The starting design is a 77-residue minibinder that lays two helices against the chemoreceptor zinc-binding domain-containing protein from Rhodospirillales. All structures and binding effects described here are predictions from computer-generated interfaces, not measurements.

Target sequence: MDVGRPLLAHAAWLAHLREALYGQGPLTAGMAIADTECELGQWLQRRETAYGHLRAFKELTQIHTRFHRRAAYCLQLVADGRRGEAIAEAEERGELRRLSRLLVSTFHTLQLEAVADPDQRRAFRSLADVGER

Starting binder sequence: SEEESEEFDEILDSMVKEYVEYARVHLKKAKKFKQKSLLQAIRGYAEQLIRELEAMGKSFLDPYLEELREILEEIDQ

Backbone model:
Amino acid sequence: MDVGRPLLAHAAWLAHLREALYGQGPLTAGMAIADTECELGQWLQRRETAYGHLRAFKELTQIHTRFHRRAAYCLQLVADGRRGEAIAEAEERGELRRLSRLLVSTFHTLQLEAVADPDQRRAFRSLADVGER
Amino acid sequence: SEEESEEFDEILDSMVKEYVEYARVHLKKAKKFKQKSLLQAIRGYAEQLIRELEAMGKSFLDPYLEELREILEEIDQ
């Protein structure tokens, strides 16, 4: 399984988003809402058959959609003249960065669930919890 | 360019740091419970991530590369 590429794709996408929040580059709210169009979204579609039954895959898909919806909301804030609020979302302690960290932890858990039995999967559950890290 | 920007570097640093921290926790669990298949999974993704990060050639990643290599050594113990 290619474990590095989806992580790097998300980092690049978030960097594009932050540039757009500062008025740089072409990313718009309408583009950001389309979560299946980014590289990680395409990866999720390709892996649905193999991993769609796993708890971490379902959570990753939900978190990824939520991340893109939040990103689109931030770009709408900029369009509405509320840039400072949008930028705060993308700062280290902001909600957008929290969702991004949750993507990373959930992606990590997925890679282990793909080879684990049910007892082993239960052992990893606390590492996927939001806000405990 | 996003792959050479300060924004990308900050985000990448944060994400790789989180990833390595989770790998350490999972390694401890896999060793404690003697879960050989999970140890091999951790080895696989650590090796792949090392290759990706080395290809980027960014010096701020060196501490994470060192930690990932230590994880590989611990799996062999």
């Amino acid at each position: 399984m290619d474990v590095g590429r989806p992580l790097l794709a998300h980092a690049a996408w978030l960097a594009h988003l932050r540039e757009a929040l500062y008025g740089q580059g072409p990313l718009t709210a309408g583009m950001a809402i389309a979560d299946t169009e980014c590289e990680l979204g395409q990866w999720l579609q390709r892996r649905e058959t193999a991993y769609g039954h796993l708890r971490a895959f379902k959570e990753l898909t939900q978190i990824h959609t939520r991340f893109h919806r939040r990103a689109a909301y931030c770009l709408q804030l900029v369009a509405d003249g509320r840039r400072g609020e949008a930028i705060a979302e993308a700062e280290e302690r902001g909600e957008l960065r929290r969702l991004s960290r949750l993507l990373v932890s959930t992606f990590h858990t997925l890679q282990l669930e793909a080879v684990a039995d049910p007892d082993q999967r239960r052992a990893f559950r606390s590492l996927a919890d939001v806000g405990e890290r | 360019s996003e792959e050479e920007s300060e924004e990308f570097d900050e985000i990448l640093d944060s994400m790789v740091k989180e990833y390595v921290e989770y790998a350490r926790v999972h390694l401890k669990k896999a060793k404690k419970f003697k879960q050989k298949s999970l140890l091999q999974a951790i080895r696989g993704y650590a090796e792949q991530l090392i290759r990706e990060l080395e290809a980027m050639g960014k010096s701020f990643l060196d501490p994470y590369l060192e930690e990932l290599r230590e994880i590989l050594e611990e799996i062999d113990q």

Binder helix 1 runs from target A11, L14 and A15 past V104 to H108, with its E7 and E10 forming salt bridges to nearby arginines. Helix 2 sets L38 against target L112 and F124, and E52 near the target's N-terminus. Each variant is built on, and compared with, the best design so far, called the template. Mutations are always in the binder, and target residues are marked as such.

With A41->I and E47->L, predicted affinity falls sharply. Alanine 41 touches only target V115, whereas isoleucine also reaches L112 and A116. Position 47 has no steady contact either way. Binder E10 loses its salt bridge to target R97, but the contacts do not clearly explain so large a drop.

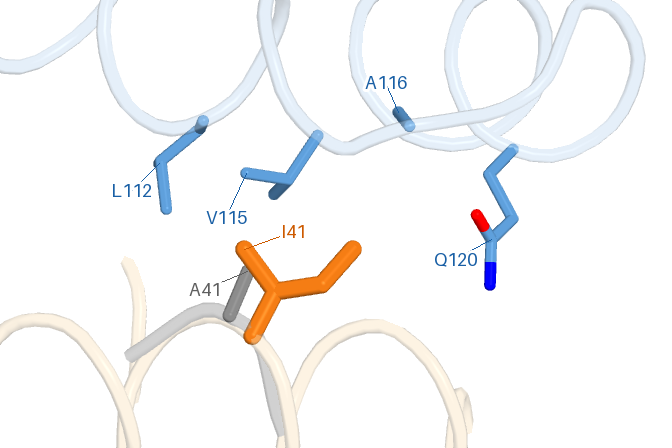
A41->I beside target L112, V115 and A116, with the old binder laid onto the new pose, the old side chain gray, the new one orange and target residues blue. The close-ups each come from a single predicted structure, whose polar contacts are dashed; the text counts only contacts that most of the models share.

The variant with E4->L, Y22->L and G44->I is expected to be a stronger binder, and becomes the template. E4 has no lasting contact, but leucine there rests against target A15 and H16, plausibly burying more nonpolar surface. L22 keeps the tyrosine's contacts with target S105 and H108, while position 44 stays clear of the target.

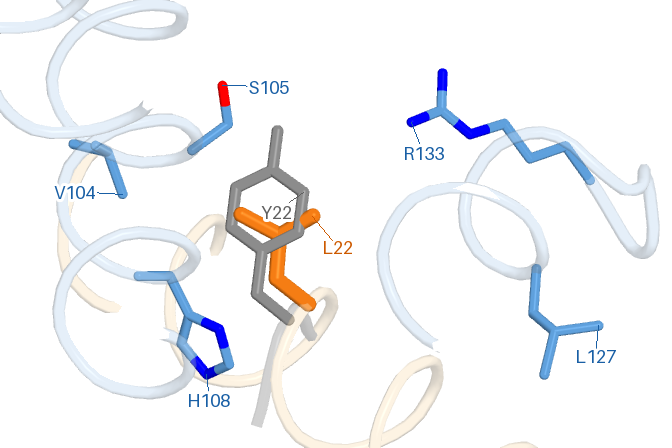
Y22->L near target V104, S105 and H108.

Combining M15->V, F33->E and E52->Q is expected to hurt. The shorter valine retains target L7 and V104 but no longer reaches H10 or A11. Glutamate gives up the phenylalanine's contact with target L127, and Q52 loses the hydrogen bonds to the backbone of target G4 and R5. Any of these losses could contribute.

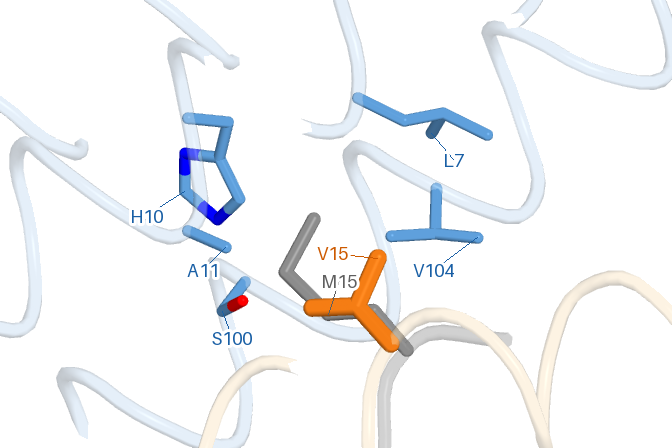
M15->V among target L7, H10, A11 and V104.

For Y19->R with A41->L, the predicted effect is positive, and both are carried forward. Arginine keeps the tyrosine's hydrogen bond to target Q111 and its contact with V104, while trading H108 for L7. Leucine 41 covers target V115, A116 and Q120, where alanine touched L112 and V115, and binder L38 gains target A123 and L127. Helix 2 may therefore sit better, although neither mutation is tested alone.

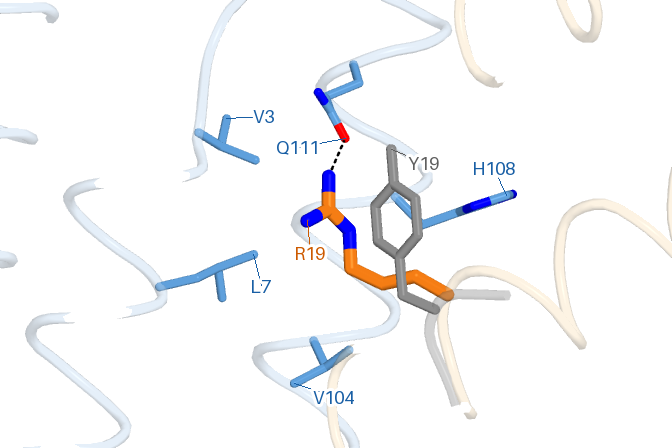
Y19->R near target L7, V104, H108 and Q111.

Predicted affinity drops steeply with A30->E, L41->G and E52->Q, and the variant has no reliable pose. In the template, A30 grazes target L127, L41 covers the V115 patch, and E52 hydrogen-bonds to target Q111 and the V3 backbone. Glycine removes a nonpolar side chain and tends to destabilize helices, so it is a plausible contributor.

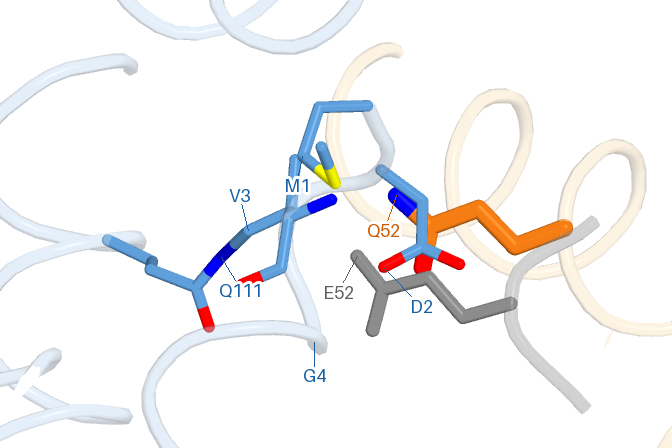
E52->Q beside target D2, V3, G4 and Q111.

L12->I, L38->Y and E52->N together have a strongly negative predicted effect. The model cannot place this variant with confidence, so only the old contacts are informative. Binder L12 touches target L8, and L38 nestles among target A123, F124 and L127, where a larger, more polar tyrosine may fit poorly. Asparagine may be too short to make the hydrogen bonds of E52.

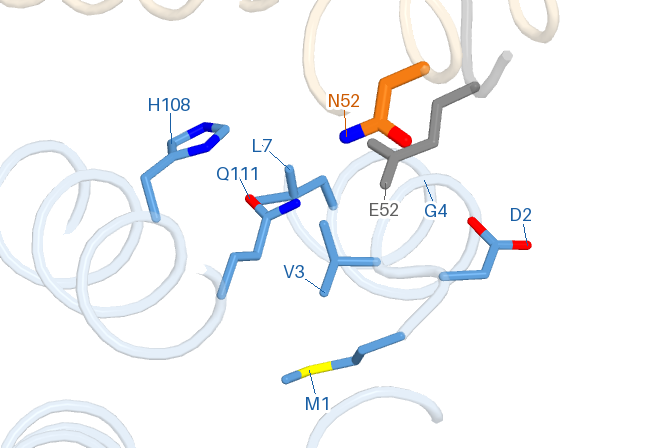
E52->N near target D2, V3, G4 and Q111.

The variant carrying L22->Q, Q35->V and L38->W is expected to be a much weaker binder. Q22 still meets target S105 and H108, and V35 loses only a marginal contact with target A123. Tryptophan 38 keeps target F124 but exchanges A123 and L127 for L112. Binder I44 and Y45 also lose contacts, suggesting that the bulky ring disturbs helix 2.

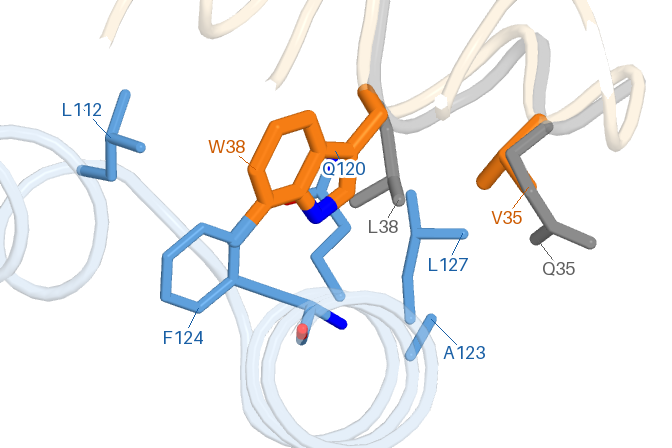
L38->W and Q35->V around target L112, A123, F124 and L127.

H26->V, L38->Y and E52->T are expected to hurt badly, and the pose is uncertain. Template H26 hydrogen-bonds to target H108 and touches F124, and a valine side chain cannot form that bond. Because the leucine at 38 and the glutamate at 52 are also replaced, the cause cannot be isolated.

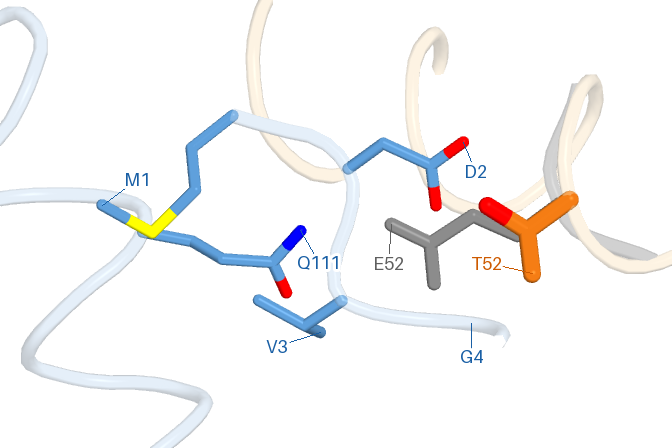
E52->T near target D2, V3, G4 and Q111, with the variant laid onto the template's pose.

With E7->L, F8->L and I11->E, predicted affinity rises, making this variant the template. Leucine 7 gives up a salt bridge to target R18 but lies along A15, R18, E19 and Y22. Binder L8 keeps the phenylalanine's contacts with target A11 and A12, though not with target L8. Glutamate 11 still touches target A11 and L14, as isoleucine did, and adds salt bridges to R18 and R97. The gain may come from placing the negative charge within reach of both arginines while freeing position 7 for nonpolar contact.

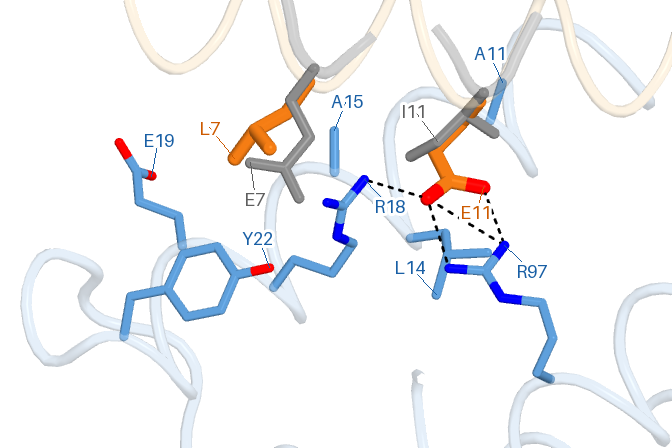
I11->E and E7->L with target L14, A15, R18, Y22 and R97.

The predicted effect of E3->R, A30->K and F33->L is negative. R3 newly reaches target Y22, and K30 lies against target F124 and L127, which alanine hardly approached. However, L33 keeps only target L127 where phenylalanine also reached V130, and binder M15 and L38 lose contacts. The peripheral gains apparently do not offset these losses.

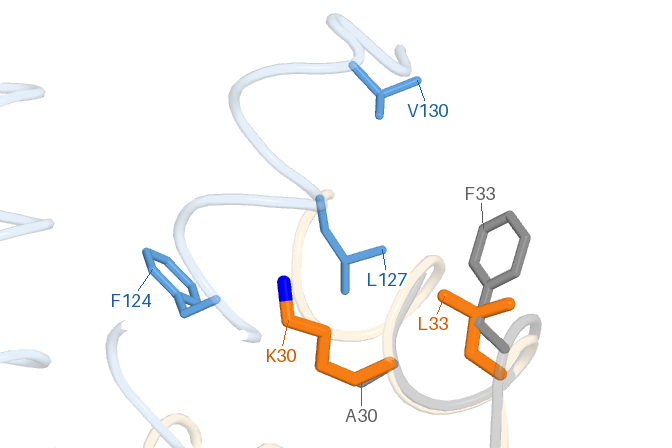
F33->L and A30->K beside target F124, L127 and V130.

S14->E, E18->L and E47->L leave predicted affinity about the same, so the template is retained. Serine 14 makes no steady contact, whereas glutamate forms salt bridges with target R97 and R101. Leucine 18 touches target R101 and V104 but forfeits the old salt bridge to R101, so the changes may cancel. Position 47 again stays off the target.

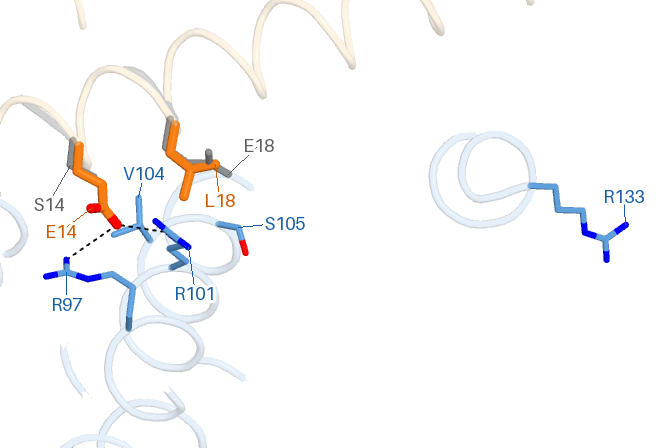
E18->L and S14->E near target R97, R101 and V104.

Predicted affinity falls far with L12->H, L38->M and Y45->R. Histidine only brushes target L8, against which leucine sat firmly. Methionine 38 touches target L112 instead of A123, F124 and L127. R45 hydrogen-bonds to target Q111 and the H108 backbone but loses the tyrosine's contact with L112. The pose shifts, perhaps because nonpolar anchors on both helices are weakened.

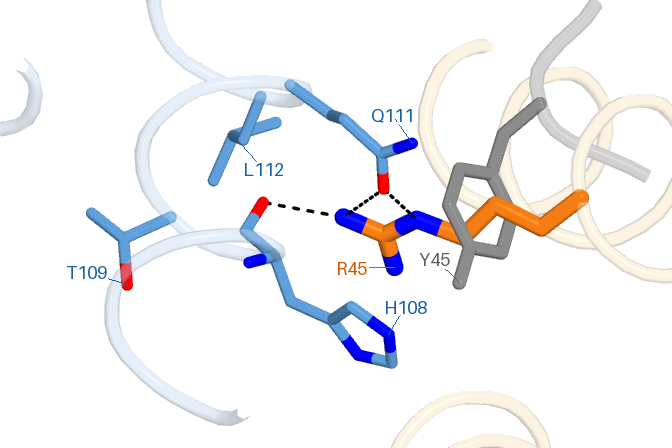
Y45->R beside target H108, Q111 and L112.

A variant with E21->K, L41->R and M56->V is expected to be a weaker binder. Position 21 stays out of the interface, and V56 touches target L8 where methionine touched G4. Arginine 41 keeps target V115 and A116 and swaps Q120 for L112, placing a charge on a nonpolar patch, which may be costly.

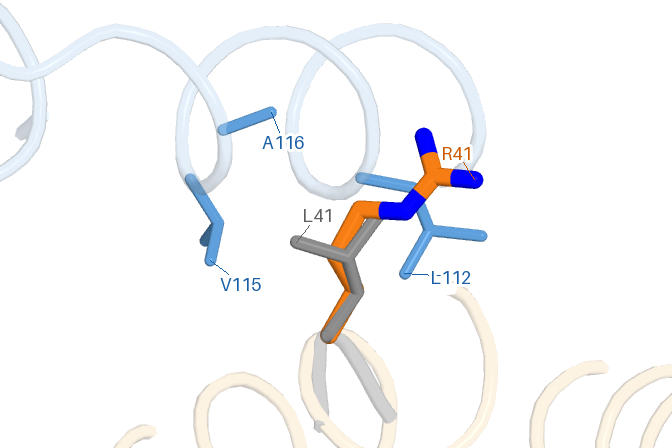
L41->R against target L112, V115 and A116, with the old binder laid onto the new pose.

I42->L with Q48->M has an essentially neutral predicted effect and is not adopted. Either side chain at 42 only skims target L112. Methionine 48 meets target Q111 and V115 where glutamine met M1 and D2, apparently an even exchange.

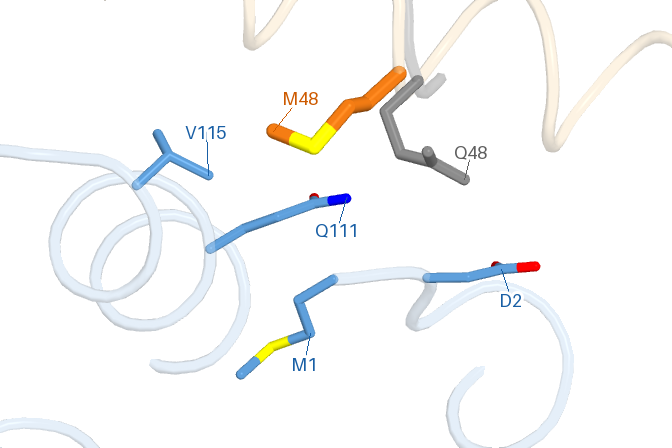
Q48->M with target M1, D2, Q111 and V115.

For E11->K, L38->K and L41->A, the predicted effect is strongly negative, and no dependable pose emerges. Lysine 11 reverses the charge that paired with target R18 and R97. The other mutations put a charge at the position facing target F124 and L127 and shrink the side chain over V115, so each could do harm.

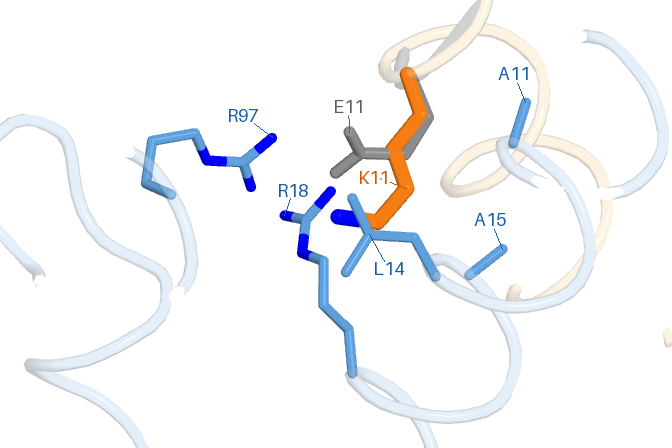
E11->K near target L14, R18 and R97, with the variant laid onto the template's pose.

E11->R with I44->L is expected to give a far weaker binder, again without a trustworthy pose. Leucine is a mild replacement for I44, which touches target V115 in the template. Repulsion between binder R11 and target R18 and R97 is the likelier cause, consistent with the lysine variant.

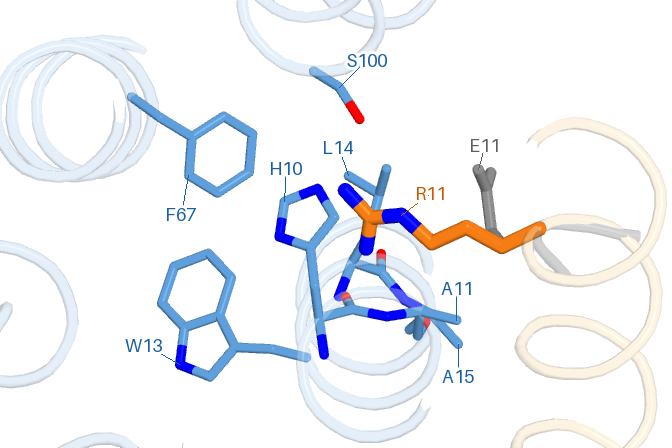
E11->R near target A11, L14 and A15, with the variant laid onto the template's pose.

L8->R, E18->Y and S37->Q lower predicted affinity sharply. Arginine 8 loses the leucine's contacts with target A11 and A12, and Q37 lacks the serine's backbone-mediated hydrogen bond to target Q120. The binder adopts a different pose, in which Y18 meets target R55 and E113 instead of R101 and V104.

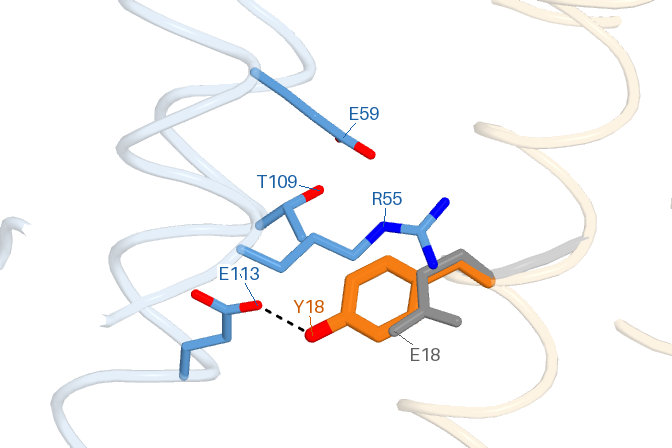
E18->Y near target R55 and E113, with the old binder laid onto the new pose.

The best design overall carries E4->L, E7->L, F8->L, I11->E, Y19->R, Y22->L, A41->L and G44->I. Its interface is modelled with confidence, and its predicted affinity is far above that of the start.

Final binder sequence: SEELSELLDEELDSMVKERVELARVHLKKAKKFKQKSLLQLIRIYAEQLIRELEAMGKSFLDPYLEELREILEEIDQ

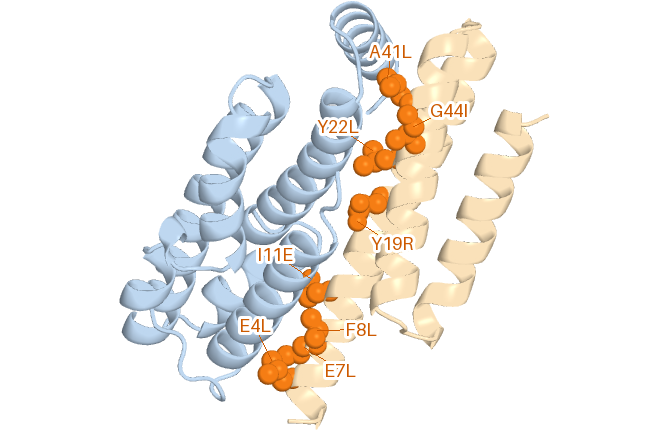
The final complex, with the target pale blue, the binder pale orange and side chains that differ from the start as orange spheres.

Because the mutations come in groups, individual preferences are inferences. On helix 1, the predictions favor leucines at 4, 7 and 8 along the target surface from A11 to Y22, glutamate at 11 for target R18 and R97, and methionine at 15 reaching target H10 and V104. They also favor retaining R19 and H26 for hydrogen bonds to target Q111 and H108, and F33 over target L127 and V130.

On helix 2, they favor leucine at 38 against target A123, F124 and L127, leucine at 41 over target V115 and A116, tyrosine at 45 beside target H108 and L112, and glutamate at 52 by the target's N-terminus. Every variant that replaces L38 or E52 is predicted to bind more weakly. The changes to avoid are a positive charge at 11, a bulky aromatic at 38, and charged or very small side chains in place of the leucines at 8, 38 and 41.